The target is a bacterial CopC domain-containing protein, with the sequence: MAIRTLFASLSFSASVDQQTGSMSVFDVVDELRVPQLPIHLQSFVISLILEKTSSSEKSGKLFIHLLTPDGKQATVGSGEMQFPAEQRKLKAIFRFGGFPINQFGDHRFVVSWLDKAGVKQGEAILDFSVVQATQVAQGAPQSSGKPEFPN

The starting binder is a 124-residue nanobody, with the sequence: QVQLQESGGGLVQPGSSLRLSCAASGFTDDDYMMHWVRQAPGKGPEWVSSIGLDNGLKNYATSVKGRFSISRDNPSKTLYLQMNSLRPEDSAVYYCARDGGYESDSNNDKDGYRGQGTQVTVSS

Predicted structure:
């Protein structure tokens, strides 16, 4: 496998400092407690640190699939992957500003990386569950279905 | 840069149907979640519907569920909102929006985008 996952996280916020290259991840998610559905998350973030296992440069494409509790799958994101020059590690963040949740139960993100020939070189799995609560847990970052859109 | 252009709005009577279109242009893959958002006079933006990349993960605001249908045609880079059984409270400017931004060490500028909007007015 030409690409190794050093870090993968599902969270409500993340950033990479452009001067230092340091990644910060805030409010890691393993479970969402909500009183009713549907909801939209104003911020939902997948953060990755990847490492190429050989000295040859790799470029390709990342795909994000969501597996929902009913057994269905949807592609929810993609992005081009290119390791920085003379670096073996790549830091990547996928940000959703209006992520819809419409089912209770176990959810799975599958992040796959494919090379330019379309050959899968690795994957990361990020699981979370959605649980019905009689009242909203304090501190849960939820909105009344109002996604955040810049401009 | 991605540009979004909404069309298909108009003045209609209650109970009518309209189909809104959103044409995307610019150079990126068609690998973005898309949304419809509306804004009525004197109110803040209201989310209407969302769709994943492959016509999956469709979701609707409670106020429009059962009446509105979202879809996309990725080859033509076009997003649609079929609006049936229109009501006066559906009157608003409707915007399409792109989501699912990606950034990395070598690419750090993937913002969301929305268009200029199309007016829908439902009155007798």
């Amino acid at each position: 496998m030409a690409i190794r996952t050093l870090f993968a996280s599902l969270s409500f916020s993340a950033s990479v400092d452009q001067q230092t290259g340091s990644m910060s991840v805030f409010d890691v998610v393993d479970e969402l407690r909500v009183p009713q559905l549907p909801i939209h998350l104003q911020s939902f973030v997948i953060s990755l640190i990847l490492e190429k296992t050989s000295s040859s440069e790799k470029s390709g494409k990342l795909f994000i699939h969501l597996l929902t509790p009913d057994g269905k799958q949807a592609t929810v994101g993609s992005g081009e992957m290119q390791f920085p020059a003379e670096q073996r590690k790549l830091k990547a963040i996928f940000r959703f500003g209006g992520f819809p949740i419409n089912q209770f139960g176990d959810h799975r993100f599958v992040v796959s990386w494919l090379d330019k020939a379309g050959v899968k070189q690795g994957e990361a799995i990020l699981d979370f569950s959605v649980v019905q609560a009689t009242q909203v847990a304090q501190g849960a970052p939820q909105s009344s279905g109002k996604p955040e859109f810049p401009n | 840069q991605v540009q979004l252009q909404e069309s298909g709005g108009g003045l209609v009577q209650p109970g009518s149907s309209l189909r809104l279109s959103c044409a995307a242009s610019g150079f990126t893959d068609d690998d973005y979640m898309m949304h419809w958002v509306r804004q009525a006079p004197g109110k803040g933006p209201e989310w209407v519907s969302s769709i994943g990349l492959d016509n999956g993960l469709k979701n609707y605001a409670t106020s429009v569920k059962g009446r509105f249908s979202i879809s996309r045609d990725n080859p033509s880079k076009t997003l649609y909102l079929q609006m049936n059984s229109l009501r006066p409270e559906d009157s608003a400017v409707y915007y399409c929006a792109r989501d699912g931004g990606y950034e990395s060490d070598s690419n750090n500028d993937k913002d969301g985008y929305r268009g200029q909007g199309t007016q829908v007015t439902v009155s007798s």

Both chains are numbered sequentially, without an antibody numbering scheme. All structures and binding outcomes here are computed predictions, and none has been measured.

The site consists mostly of target β-strands. Binder Met33 lies against a hydrophobic patch of target Val76, Phe96, Phe99 and Pro100, while CDR2 meets the strand around target Thr75. CDR3 pairs with the target backbone between Lys91 and Arg95, and the framework touches target His40, Pro147 and Phe149.

D31Y, in CDR1, would seem to leave predicted affinity about where it was. Binder Asp31 only grazes target Gly77 and Ser78, whereas Tyr31 forms a backbone hydrogen bond with Ser78. The bond between binder Gly101 and target Arg95 is lost, so gains and losses may cancel. The starting design remains the current lead.

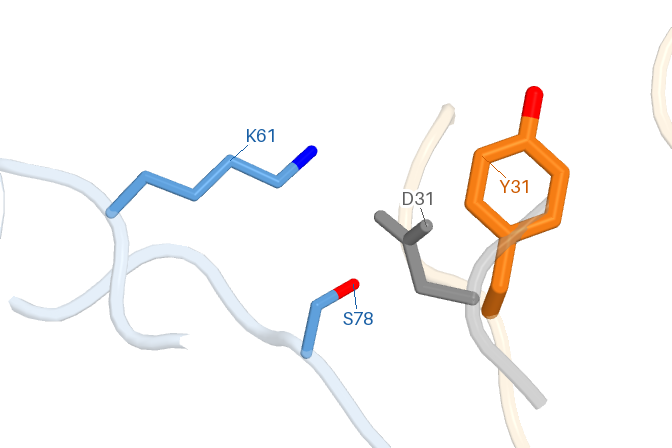
D31Y is shown with the old side chain in gray, the new one in orange, and target Lys61 and Ser78 in blue. Here and below, any dashes link polar atoms that lie close in one sampled model; the description keeps to bonds found in a majority of the models.

Once N59L/Y102H is in the sequence, affinity is predicted to be far lower. Binder Asn59 originally rests on target Pro100, and binder Tyr102 lies against target Leu62, Ala92 and Phe94 while hydrogen-bonding to the Glu80 backbone. The variant cannot be placed reliably. A smaller, more polar histidine may suit that surface poorly, but the two replacements cannot be separated.

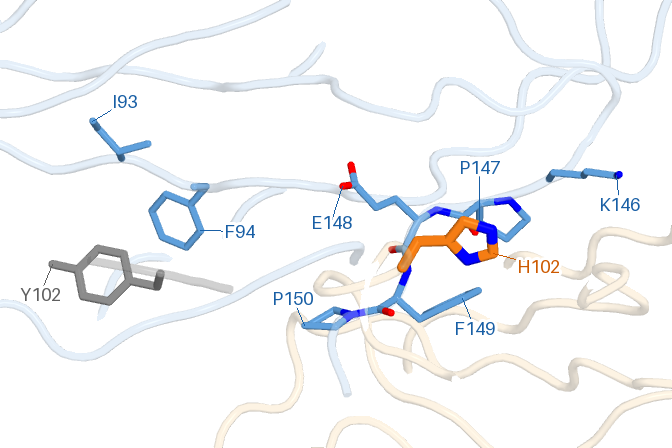
Y102H is overlaid on the earlier design's pose, with target Ile93, Phe94 and Lys146 to Pro150.

The predicted verdict on M33W is worse binding. Binder Met33 fits against the hydrophobic patch, but the tryptophan variant yields no dependable pose for comparison. A large, rigid ring is plausibly harder to accommodate than flexible methionine.

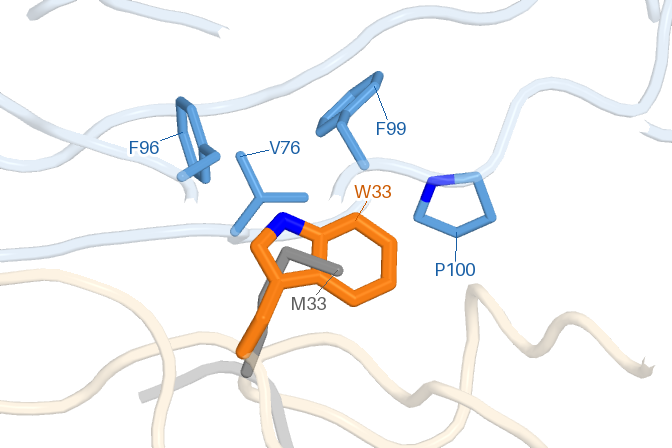
M33W is shown with target Val76, Phe96, Phe99 and Pro100.

It would seem that D111K raises predicted affinity, and this variant becomes the current lead. Neither aspartate nor lysine at this CDR3 position touches the target consistently, so direct contacts do not explain the gain. The charge reversal might act through loop conformation or longer-range electrostatics.

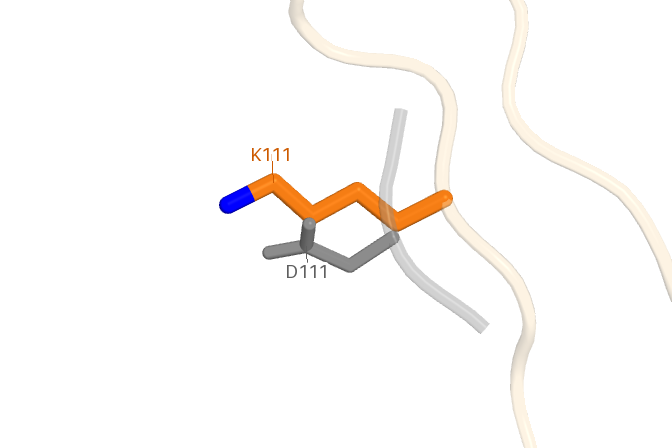
D111K is shown with no target residue near enough to draw.

With D54N in CDR2, affinity is expected to fall below that of the current lead. Binder Asp54 hydrogen-bonds to target Thr75, which asparagine scarcely reaches, and CDR1 also loses bonds to target Lys61 and Ser78. Since the side chains are similar in size, the carboxylate's strength as a hydrogen-bond acceptor probably matters.

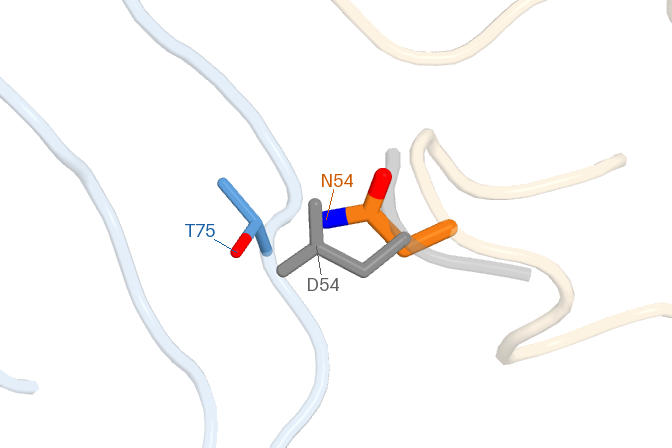
D54N is shown beside target Thr75.

For L57F, the computed verdict is improved binding. Binder Leu57 touches target Leu66 and Ala74; phenylalanine keeps both and extends to Val76, Phe99 and Pro100. The larger ring appears to fill available space along the hydrophobic patch that binder Met33 already occupies. L57F joins D111K in the current lead.

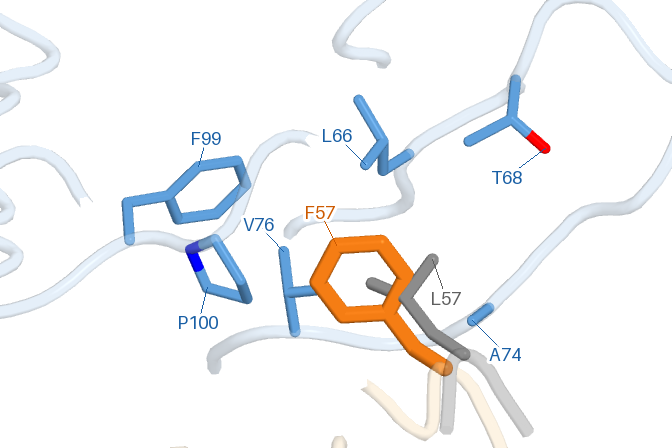
L57F is shown among target Leu66, Thr68, Ala74, Val76, Phe99 and Pro100.

N59T appears to leave modelled affinity lower. Binder Asn59 rests on target Pro100 and hydrogen-bonds to target Asn102, whereas threonine touches both without the bond. Binder Asp54 also releases target Thr75, and binder Phe57 loses target Phe99, suggesting that the short, branched side chain unsettles CDR2 more widely.

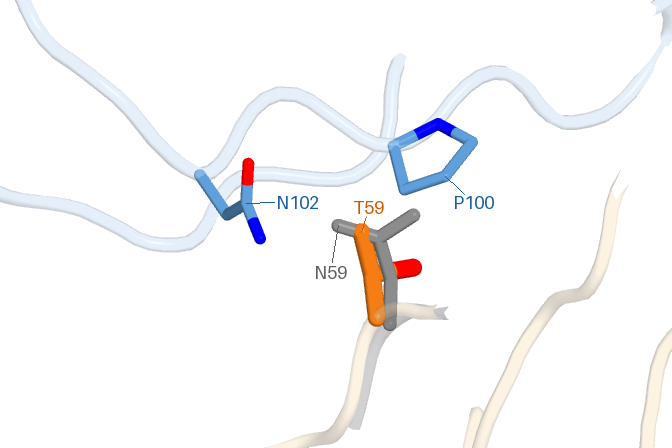
N59T is shown with target Pro100 and Asn102.

Once M33Y is introduced, predicted affinity drops. Binder Tyr33 gains hydrogen bonds to the backbone of target Val76 and Gly98 but gives up methionine's contact with Phe96. Binder His35 loses target Gly98, and binder Trp47 loses its bond to target His40. As with tryptophan, an aromatic ring seems to fit poorly here, despite the added bonds.

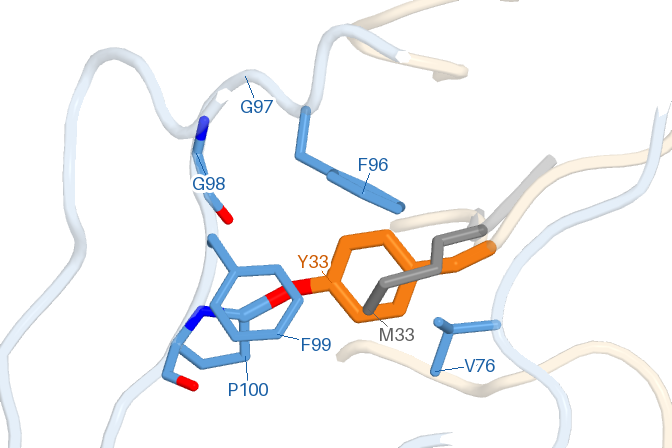
M33Y is shown against target Val76 and Phe96 to Pro100.

The verdict on S106I is roughly steady predicted binding. Binder Ser106 hydrogen-bonds to the backbone of target Gln82 and touches Pro84, while isoleucine makes no lasting contact. These interactions therefore seem to contribute little, and the current lead is unchanged.

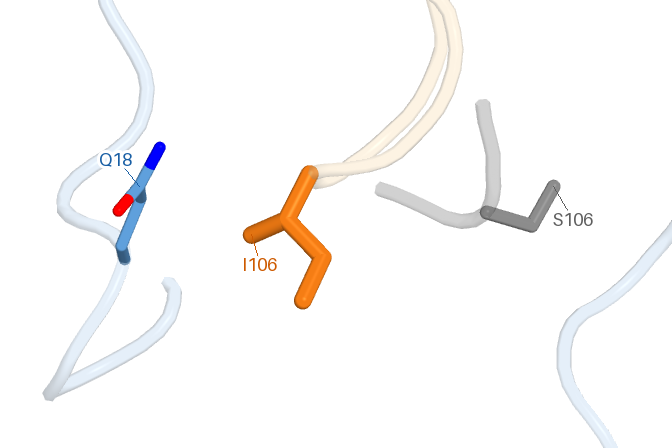
S106I is shown near target Gln18, with the old binder overlaid on the new pose.

S104N would seem to leave computed affinity much as it was. Binder Ser104 touches target Ala92; asparagine adds contact with target Leu90 and a hydrogen bond to the Glu80 backbone. The cost of removing water from the amide may offset these additions, and the replacement is not kept.

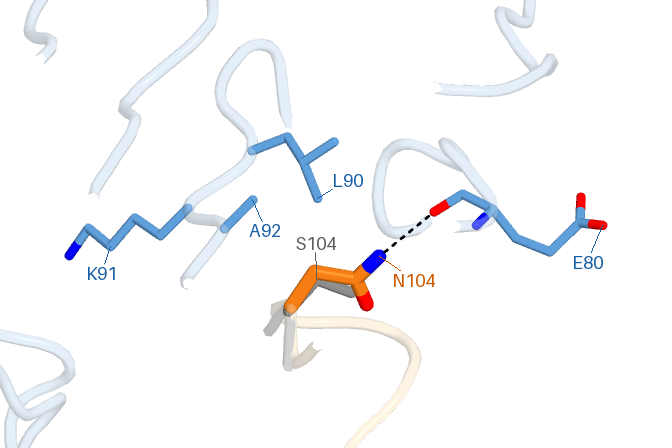
S104N is shown with target Glu80, Leu90, Lys91 and Ala92.

With D31S/L53S in place, affinity is predicted to be lower. At binder position 31, the backbone bond shifts from target Ser78 to Gly77. Binder Ser53 keeps the backbone pairing with target Thr75 and adds a bond there, but loses leucine's packing along Thr75, Val76 and Gly77. Binder Asp54 loses its bond as well. Reduced hydrophobic coverage is a plausible cause, although neither replacement is tested alone.

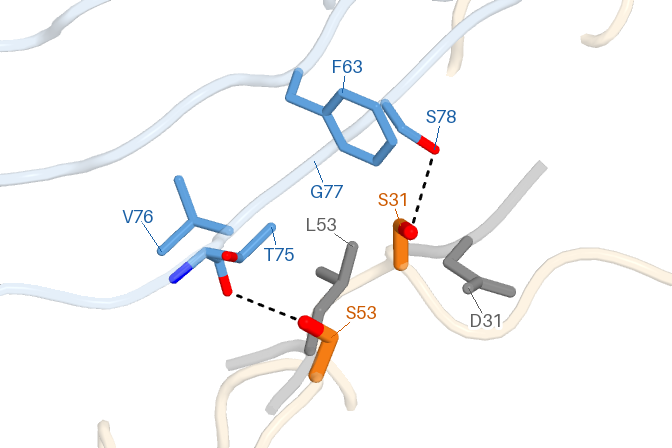
D31S/L53S is shown with target Phe63 and Thr75 to Ser78.

Predicted binding with D99N is judged about steady. Both Asp99 and Asn99 of the binder lie against target Phe96 and hydrogen-bond to the backbone of Gly97 and Gly98. Shape and polarity thus seem more important here than charge, in contrast to binder position 54. The current lead retains aspartate.

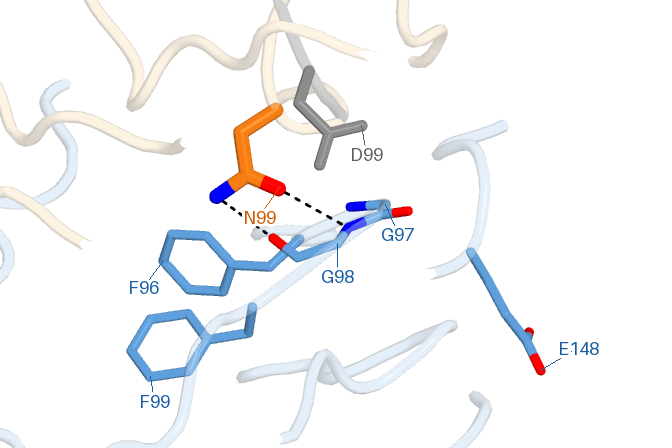
D99N is shown with target Phe96 to Phe99 and Glu148.

It would seem that D54H lowers predicted affinity. The hydrogen bond from binder Asp54 to target Thr75 disappears, and histidine finds no stable partner. Contacts gained elsewhere, with target Gly79 and Met81, evidently do not compensate. Together with D54N, this points to a preference for a small, charged acceptor.

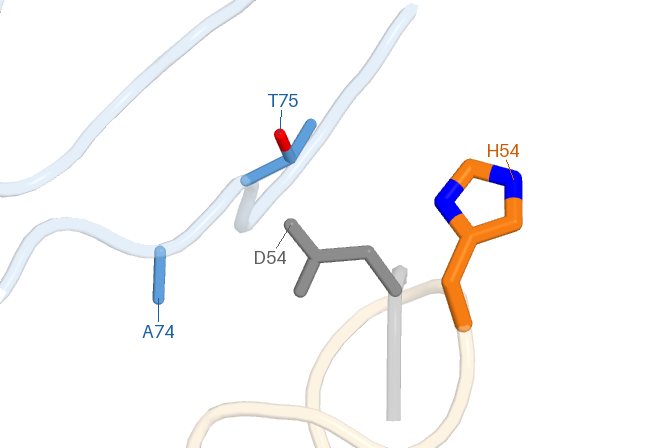
D54H is shown beside target Ala74 and Thr75.

Once M33W is placed in the current lead, which now carries L57F/D111K, expected affinity is far lower. Tryptophan touches the same hydrophobic patch as methionine, but binder Phe57 loses target Phe99, binder Asp31 loses its backbone bond to target Ser78, and binder Asp105 leaves target Pro84. The ring may fit only by displacing other parts of the interface.

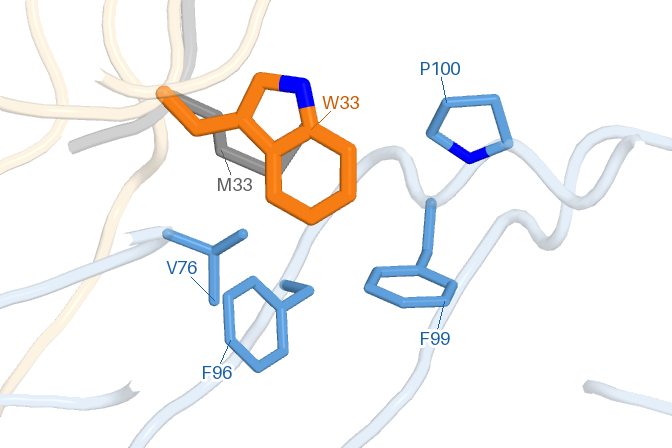
M33W is shown amid target Val76, Phe96, Phe99 and Pro100.

The modelled verdict on D29F/G56D is improved binding, and both replacements enter the current lead. Binder Asp29 sits near the like charge of target Glu80; phenylalanine removes that pairing without making a stable contact itself. Binder Asp56 settles against target Ala74, which glycine only brushes. Elsewhere, binder Tyr102 gains target Met81 but loses its bond to Glu80. Relief of repulsion, added packing or both could account for the gain.

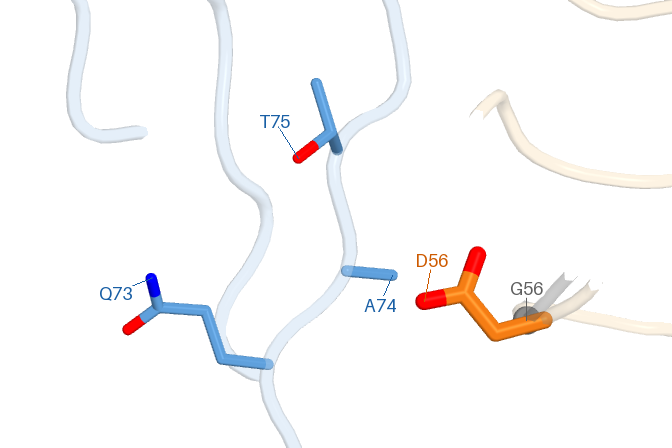
G56D is shown with target Gln73, Ala74 and Thr75.

D31S/N59F appears to leave predicted affinity about level, and is not carried forward. Binder Ser31 still touches target Ser78 but lacks aspartate's hydrogen bonds to it and the salt bridge to target Lys61. Binder Phe59 lies against target Pro100 and Asn102 without asparagine's hydrogen bond. Either these polar contacts are dispensable, or the ring and new CDR3 bonds to target Glu80 and Arg95 make up for them.

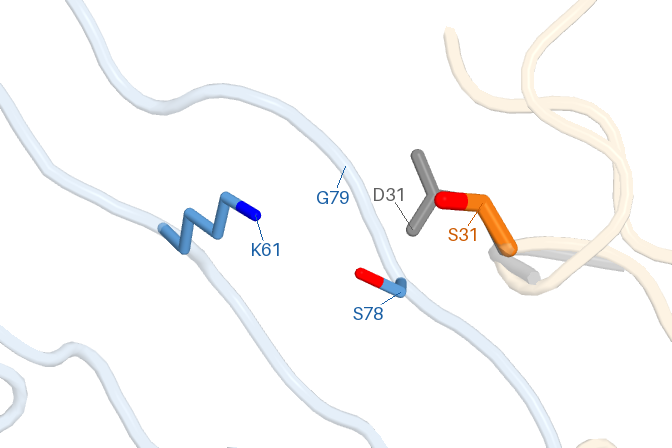
D31S is shown with target Lys61, Ser78 and Gly79.

With K110G in CDR3, affinity is predicted to be higher, and the variant becomes the current lead. Binder Lys110 has no persistent target contact, and glycine only skims target Arg95, so the contacts offer little explanation. Glycine may let the loop adopt a more favorable shape, or removing a positive charge near Arg95 may help.

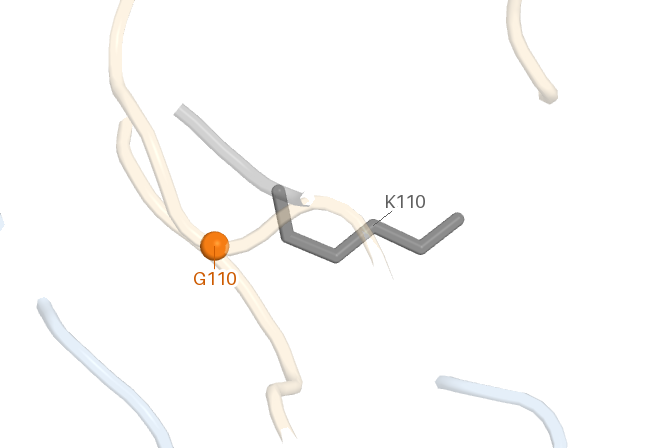
K110G is shown with no target residue close enough to include.

The best design overall carries D29F/G56D/L57F/K110G/D111K. It has a confidently modelled interface and is predicted to bind far better than the start. Its sequence is: QVQLQESGGGLVQPGSSLRLSCAASGFTFDDYMMHWVRQAPGKGPEWVSSIGLDNDFKNYATSVKGRFSISRDNPSKTLYLQMNSLRPEDSAVYYCARDGGYESDSNNDGKGYRGQGTQVTVSS

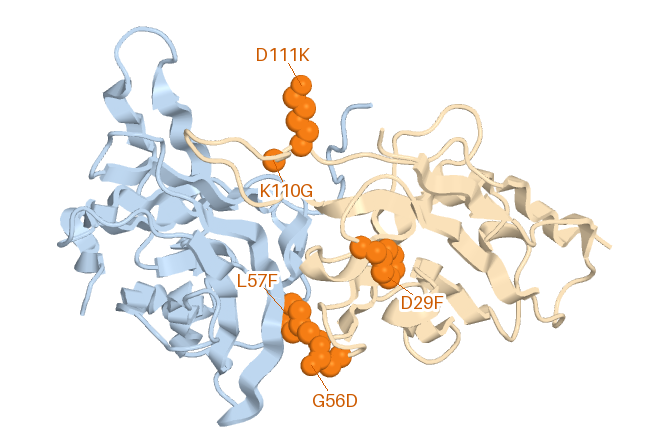
The whole final complex is shown with the target in pale blue, the binder in pale orange, and side chains that differ from the start as orange spheres.

Taken together, the predictions favor a binder that covers the hydrophobic patch of target Val76, Phe96, Phe99 and Pro100 with side chains of well-matched size. That means flexible methionine at binder position 33 and phenylalanine at 57, probably supported by leucine at 53. Binder position 54 favors aspartate for its bond to target Thr75, while 99 accepts aspartate or asparagine. Binder Gly101 and Glu103 pair with the target backbone, Glu103 also forming a salt bridge with target Arg95. Binder Tyr102 is worth retaining against target Leu62, Ala92 and Phe94, although its contribution is not isolated.

The predictions disfavor large aromatic rings at binder position 33, asparagine or histidine at 54, threonine at 59, and possibly an acidic residue near target Glu80. Binder positions 31, 104 and 106 can tolerate change, and added hydrogen bonds alone do not ensure a predicted gain. Away from the main contacts, the predictions favor glycine at binder position 110 and lysine at 111, for reasons the interface does not reveal.